The target was a thermonuclease family protein from Bacillaceae.

Target sequence: MNININTMEDLLYWYSAHVDRIIDGDTVVFSDLDLGFELVFKNKHGRLLGINAPELHAKDEETRFKANVSKEYLASRLTGQDVIIHSKEVDDFGRILCDVYLKEEYINQTILAEGYAVVFEPK

Starting minibinder sequence: SPETLLQIYRTMEQLKHFLGPKKMKKLYREFSKKIENGEDLSKILERLEEILREVIREKEEKQ

The two are predicted to dock like this:
């Protein structure tokens, strides 16, 4: 990974994971999440930080189409792949809030830049 | 293929300029289902491009 390290804390909270499947354009399922020390979480949901994909169950047909395109895009990149994630917290639903790196590519940024998701703005 | 998905997206946006909201709603529904069902993306794109060519031809014939 080509990551700028500004503090010793930047070295923390990096994990290897294997992607099993994609739920939607901002949610993945990791079959294996390696915590180190022979500890592996199984079947954990990850939520891509900083982005919001269109809702798969939106009433609007255009939004549902875009949601399916977004999901398929993320699946084409990540399904069956080994990734590196950076995560410091989980959300209220127990999803791991994460930055996802495929090799050296920051996937959260790529999906946003390609227009498959929008910036997530907390309220 | 990410390139094929982008072309699918762009072709739908082009069709939006030719078709009214009612026809576009049906098109979004049809092709959303095709993607969801895992149909071959290249065949999805071929069908969309065929529809676009038909729509353009119809516009030219009315001129």
């Amino acid at each position: 990974m080509n990551i700028n390290i500004n503090t010793m804390e930047d070295l923390l909270y990096w994990y290897s994971a294997h992607v099993d499947r994609i739920i939607d354009g901002d949610t993945v399922v990791f079959s294996d999440l390696d915590l180190g020390f022979e500890l592996v979480f199984k079947n954990k949901h990850g939520r891509l930080l900083g982005i919001n994909a269109p809702e798969l169950h939106a009433k609007d047909e255009e939004t549902r189409f875009k949601a399916n395109v977004s999901k398929e895009y993320l699946a084409s990149r990540l399904t069956g792949q080994d990734v590196i994630i950076h995560s410091k917290e989980v959300d209220d639903f127990g999803r791991i809030l994460c930055d996802v790196y495929l090799k050296e590519e920051y996937i959260n940024q790529t999906i946003l830049a390609e227009g498959y998701a929008v910036v997530f703005e907390p309220k | 293929s990410p390139e094929t998905l982008l072309q699918i997206y762009r072709t739908m946006e082009q069709l939006k300029h030719f078709l009214g909201p009612k026809k576009m709603k049906k098109l979004y529904r049809e092709f959303s289902k095709k993607i969801e069902n895992g149909e071959d993306l290249s065949k999805i794109l071929e069908r969309l491009e065929e529809i676009l060519r038909e729509v353009i031809r119809e516009k030219e014939e009315k001129q």

All structures and binding outcomes described here were computed by a predictive model, and none was measured.

## Variant 1

With E to M at position 13 and F to Y at position 31 applied, predicted binding was about the same. The binder, however, adopted a different pose. Its E13 had sat near the like-charged target E62, and its F31 against target F65; now M13 met target F37 and Y31 met target M8. The starting design remained the reference.

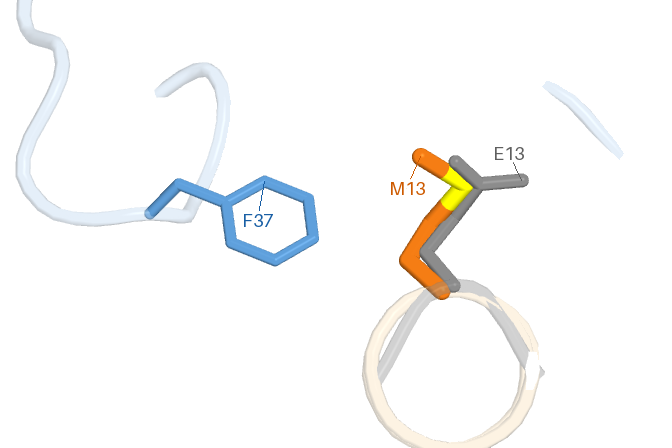
E to M at position 13 near target F37, with the old binder overlaid on the new pose (old side chain gray, new orange, target residues blue). Throughout, dashed lines are the polar contacts of just the one model drawn; the text goes by what most predictions agree on, which may be fewer bonds.

## Variant 2

The result of Y to A at position 28 and S to N at position 32 was much poorer predicted binding. In binder helix 2, Y28 had lain against target E61, E62 and F65 and hydrogen-bonded to E62, while S32 had touched F65 and hydrogen-bonded to target N68. The variant could not be placed reliably, perhaps because alanine left the ring's space empty, and it was discarded.

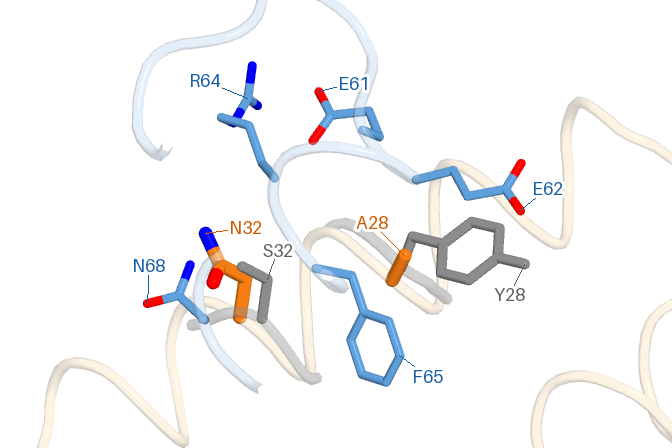
Y to A at position 28 and S to N at position 32, overlaid on the earlier pose near target E62, F65 and N68.

## Variant 3

For predicted binding, Y to L at position 9 with E to L at position 36 was highly detrimental. Binder Y9, in helix 1, had rested against target K66, whereas binder E36 had only grazed target N68. No dependable pose emerged, so the loss could not be assigned to either leucine. Neither was kept.

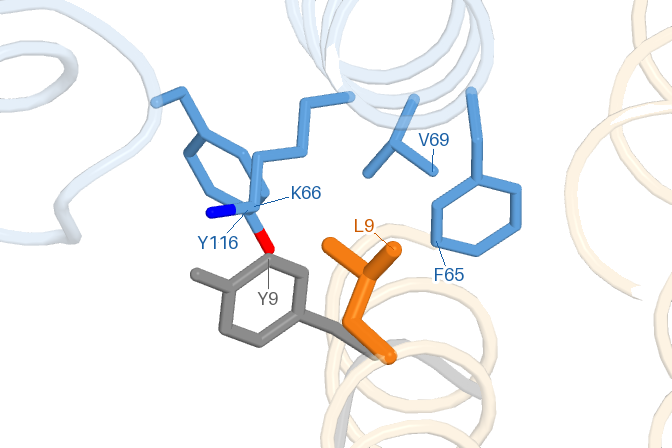
Y to L at position 9, overlaid on the earlier pose near target K66, V69 and Y116.

## Variant 4

With L to N at position 6, binding was predicted to be greatly enhanced. The binder's leucine, in helix 1, had hardly reached Y116 in a target loop, but asparagine formed a hydrogen bond to it. A small amide, able to donate and accept hydrogen bonds, evidently suited this spot better than a hydrocarbon. This variant became the reference.

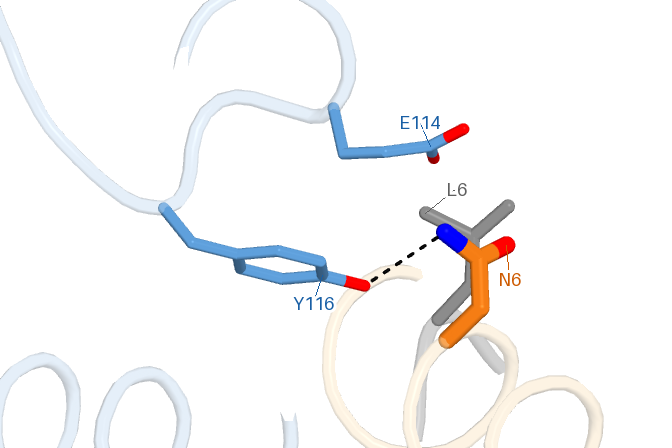
L to N at position 6, beside target E114 and Y116.

## Variant 5

Combining L to F at position 5 with F to Y at position 31 gave much poorer predicted binding. Binder F5 kept the leucine's contacts with target E72 and Y73 and added Y116, binder Y31 stayed against target F65, and binder N6 gained a hydrogen bond to target E114. These contacts did not explain the decline. The reference was unchanged.

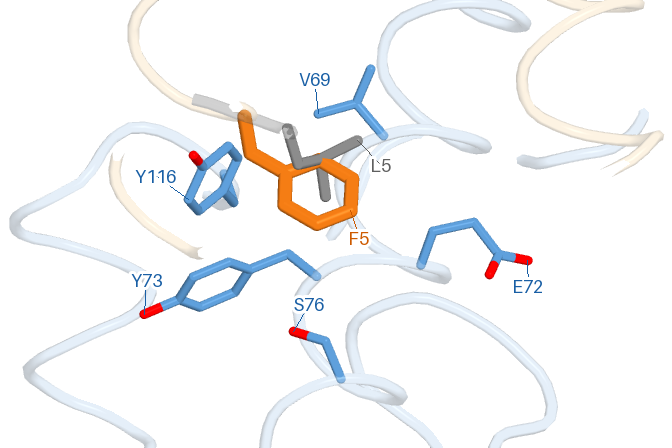
L to F at position 5, among target E72, Y73 and Y116.

## Variant 6

For modelled binding, R to K at position 29 with F to V at position 31 was strongly detrimental. Binder K29 still touched target E61 but lacked the arginine's salt bridge. Binder V31 still met target F65, but binder S32 and I35 no longer packed against that residue. S32 moved its hydrogen bond from target N68 to the F65 backbone, and binder E36 bonded to N68 instead. Thinner coverage of F65 or the lost salt bridge may have been responsible, and the pair was dropped.

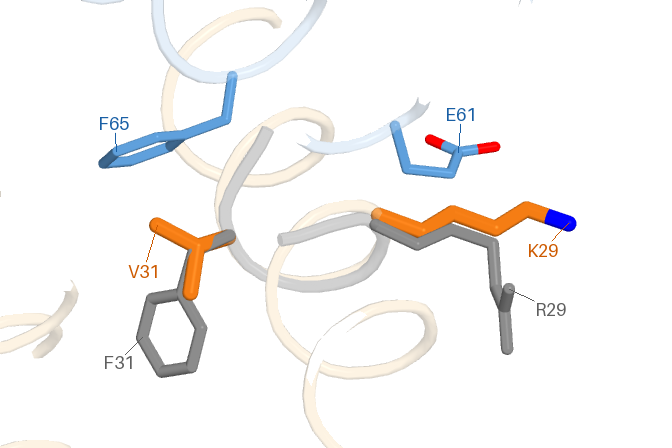
R to K at position 29 and F to V at position 31, with target E61 and F65.

## Variant 7

With N to F at position 6, expected binding was sharply reduced. The hydrogen bond to target Y116 disappeared, and the phenylalanine only brushed that residue, as the original leucine had. This single mutation supported the inference that the site rewarded a polar partner over hydrophobic bulk. The binder retained N6.

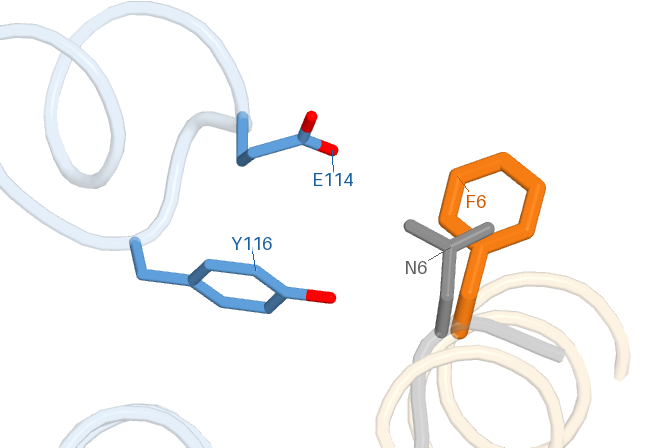
N to F at position 6, beside target E114 and Y116.

## Variant 8

The outcome of S to D at position 32 and I to Y at position 35 was far poorer predicted binding. Binder S32 had hydrogen-bonded to target N68, and binder I35 had fitted against target F65, N68 and E72. The model found no convincing placement for the variant. An added charge or a bulky ring could have disturbed this patch, and neither was carried forward.

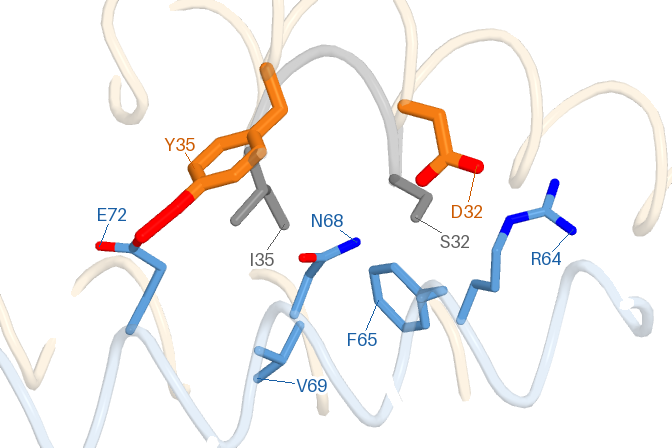
S to D at position 32 and I to Y at position 35, near target F65, N68 and E72.

## Variant 9

For predicted binding, F to K at position 18 with I to L at position 35 was beneficial. Binder position 18 made no lasting target contact with either side chain. Binder L35 kept the contacts with target F65 and N68 but exchanged E72 for V69, a more natural partner for a hydrocarbon. The hydrogen bonds of binder S32 and E36 rearranged as in variant 6, so that shift alone was unlikely to explain the gain. Although their contributions were not separated, both mutations entered the reference.

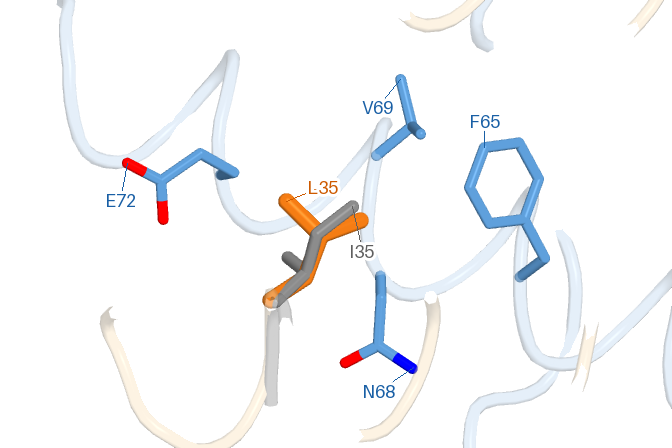
I to L at position 35, among target F65, N68, V69 and E72.

## Variant 10

With L to Y at position 5 and Y to M at position 28, predicted binding fell steeply. Binder L5 had lain against target V69, E72 and Y73, and binder Y28 had provided both ring packing and a hydrogen bond to target E62, which methionine could not reproduce. Without a trustworthy pose the cause remained uncertain, and the reference stood.

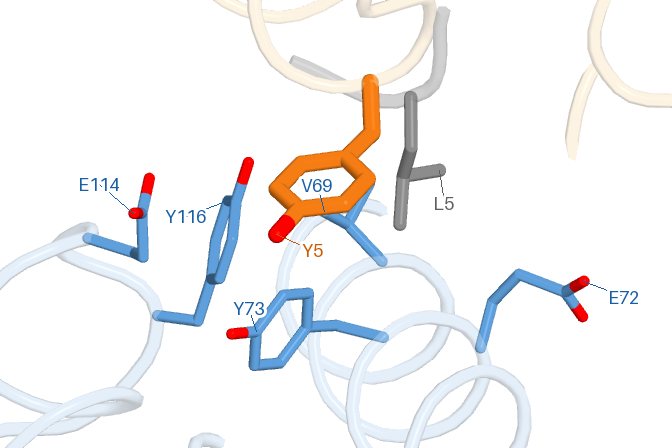
L to Y at position 5, overlaid on the earlier pose near target V69, E72 and Y73.

## Variant 11

The result of L to H at position 35 was much weaker predicted binding. Histidine stayed beside target N68 and hydrogen-bonded to target E72, but gave up F65 and V69. Binder L5 also lost V69, and the hydrogen bonds from binder S32 and E36 broke. New contacts from binder I8 to target F65 and from binder Y9 to the target G115 backbone apparently could not make up for the lost hydrophobic fit. L35 was kept.

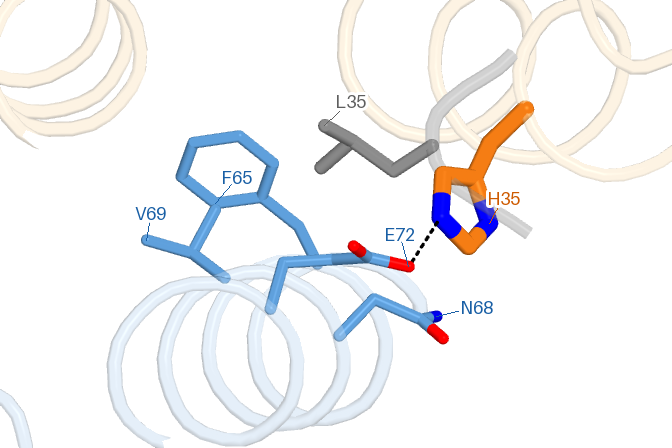
L to H at position 35, among target F65, N68, V69 and E72.

## Variant 12

For computed binding, L to Y at position 5 with L to D at position 41 was beneficial. Binder Y5 preserved the contacts with target V69, E72 and Y73, reached S76, and made a hydrogen bond involving backbone with target Y116. Binder N6 added a backbone-mediated bond to Y116 and contact with Y73, while binder I8 met target F65. In binder helix 3, L41 had only skimmed target E72, and D41 had no persistent partner.

Closer seating of helix 1 plausibly explained the gain, though a role for D41 could not be excluded. This variant became the reference, and it suggested that the loss in variant 10 had come from position 28.

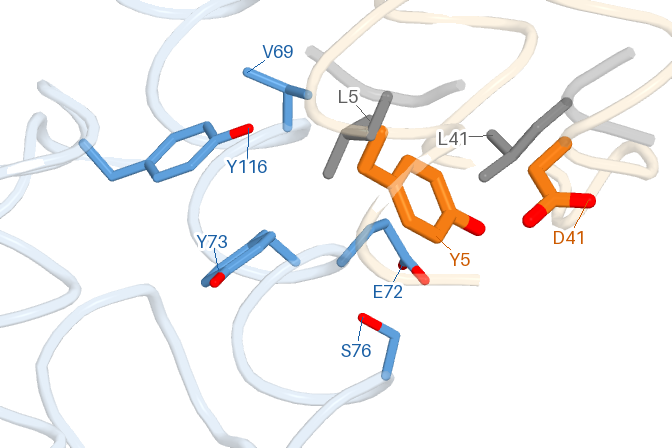
L to Y at position 5 and L to D at position 41, with target V69, E72, Y73, S76 and Y116.

## Variant 13

With Y to A at position 5 and N to L at position 6, predicted binding was greatly reduced. The binder shifted away from target Y73 and Y116: its A5 now touched target W14, and its L6 touched target W14, Y15 and I84. Binder Y9 lost its hydrogen bond to the target G115 backbone, and binder E13 its salt bridge with target K66. The original pair had probably anchored helix 1, and it was retained.

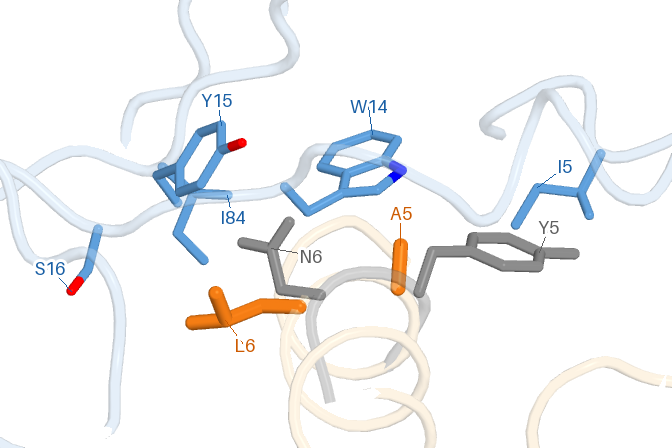
Y to A at position 5 and N to L at position 6 near target W14, Y15 and I84, with the old binder overlaid on the new pose.

## Variant 14

Together, Y to F at position 9 and E to D at position 36 left predicted binding essentially unaffected. Binder F9 lost the hydrogen bond to the target G115 backbone but still lay against K66, V69 and Y116, and now G115. The shorter binder D36 lost the salt bridge to target R64 and the hydrogen bond to N68, while binder R29 gained contact with target E61. The lost polar links therefore seemed dispensable. The reference was not replaced.

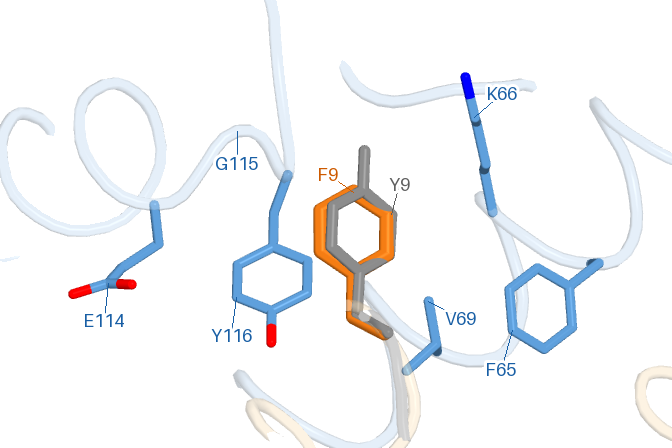
Y to F at position 9, among target K66, V69, G115 and Y116.

## Variant 15

For predicted binding, L to Y at position 35 was severely detrimental. Like histidine, tyrosine touched target N68 and hydrogen-bonded to E72 while abandoning F65 and V69. Binder Y5 also lost target V69, S76 and its bond to Y116. A polar ring here again appeared to unsettle both binder helices, so leucine stayed.

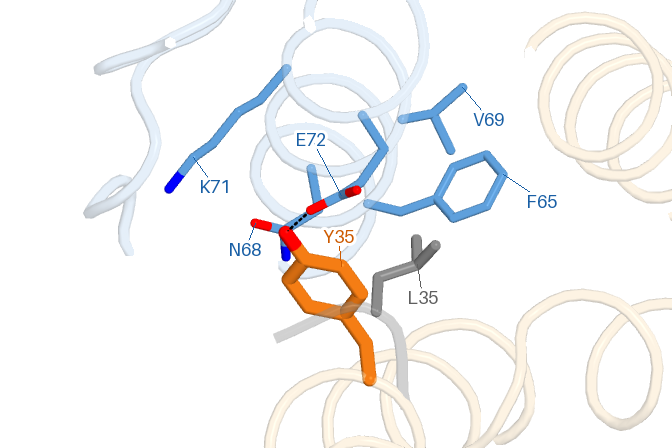
L to Y at position 35, among target F65, N68, V69 and E72.

## Variant 16

With M to Y at position 12 and Y to I at position 28, modelled binding was much reduced. Binder Y12 kept the methionine's contact with target F65 and took over hydrogen bonding to E62. Binder I28 touched target E61 and E62 but no longer F65. In helix 1, Y5 lost target V69, I8 lost F65 and Y9 lost K66. Supplying the hydrogen bond from another position apparently did not restore the fit, and the variant was set aside.

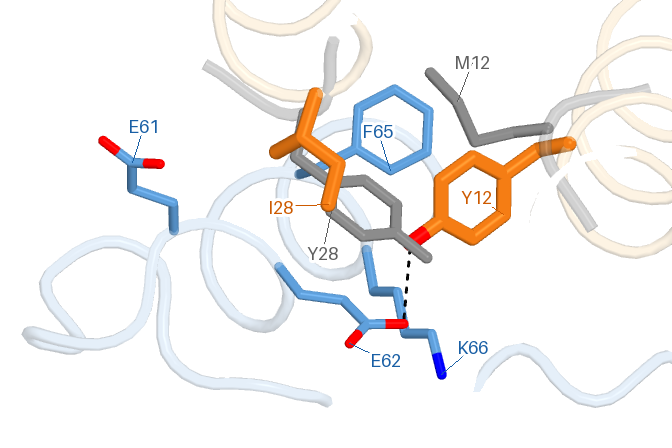
M to Y at position 12 and Y to I at position 28, with target E61, E62, F65 and K66.

## Variant 17

The consequence of E to L at position 13 and Y to F at position 28 was far poorer predicted binding, with no reliable pose. Binder E13 had formed a salt bridge with target K66, despite lying near the like-charged E62. Phenylalanine preserved the ring of binder Y28 but removed the hydroxyl available to E62. Either loss could have mattered, and the reference was kept.

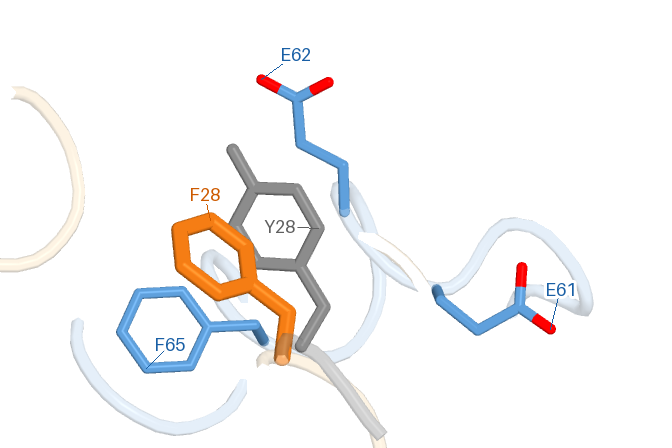
Y to F at position 28, overlaid on the earlier pose near target E61, E62 and F65.

## Variant 18

For expected binding, E to D at position 13 with Y to D at position 28 was highly detrimental, and the binder's placement became uncertain. Binder D13 kept its charge but had less reach toward target K66. Binder D28 replaced a ring with a negative charge where target E61 and E62 would probably repel it. Neither mutation was adopted.

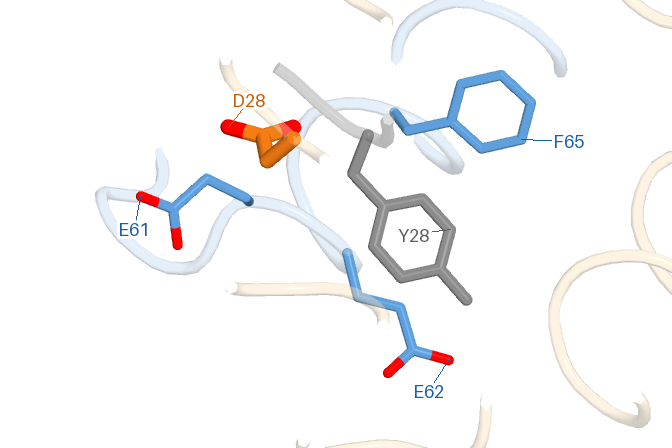
Y to D at position 28, overlaid on the earlier pose near target E61, E62 and F65.

## Variant 19

With Y to M at position 28 and K to R at position 34, predicted binding dropped sharply, and no credible pose was found. Binder K34 had made no consistent target contact, so the likelier cause was the loss of binder Y28 from target E61, E62 and F65. The reference again stood.

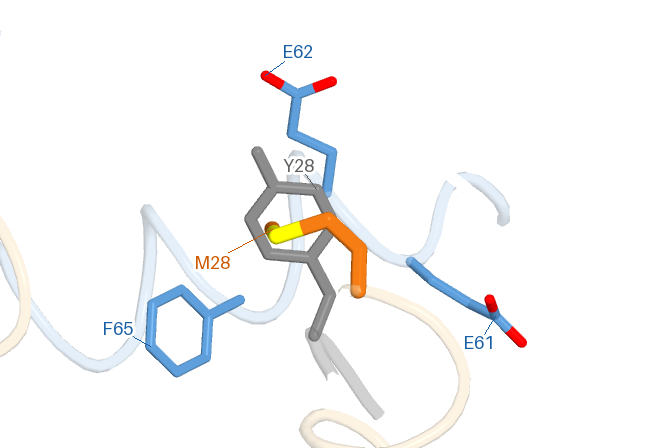
Y to M at position 28, with target E61, E62 and F65.

## The final design

Variant 12 was the best design, with a confidently modelled interface and much better predicted binding than the start. It carried L to Y at position 5, L to N at position 6, F to K at position 18, I to L at position 35 and L to D at position 41.

Final binder sequence: SPETYNQIYRTMEQLKHKLGPKKMKKLYREFSKKLENGEDDSKILERLEEILREVIREKEEKQ

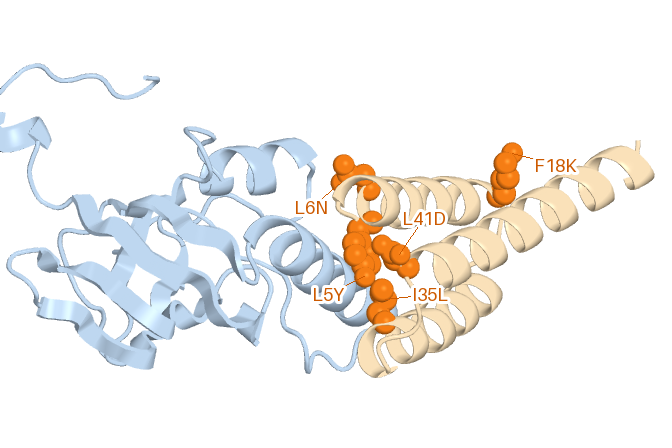
The whole final complex, with the target pale blue, the binder pale orange and side chains that differ from the start as orange spheres.

The predictions favored a binder that covered target F65 and V69 with hydrophobic side chains and placed hydrogen-bonding groups at the edges of that patch. Binder I8, M12, Y28, F31 and L35 gathered around F65. Position 35 favored an aliphatic residue, with leucine in the best design, whereas polar rings gained a bond to target E72 at a heavy predicted cost. Position 28 favored tyrosine, whose ring met F65 and whose hydroxyl could reach target E62. Every replacement there fared much worse, although each came with a second mutation.

In helix 1, the predictions favored asparagine over hydrophobic residues at position 6, facing target Y116, and tyrosine at position 5, along target V69 to S76, though the latter was never tested alone. Position 9 accepted either tyrosine or phenylalanine, and the polar links from E36 appeared optional. The changes to avoid were removing Y28, making position 6 hydrophobic, and trading the packing against target F65 and V69 for a new hydrogen bond.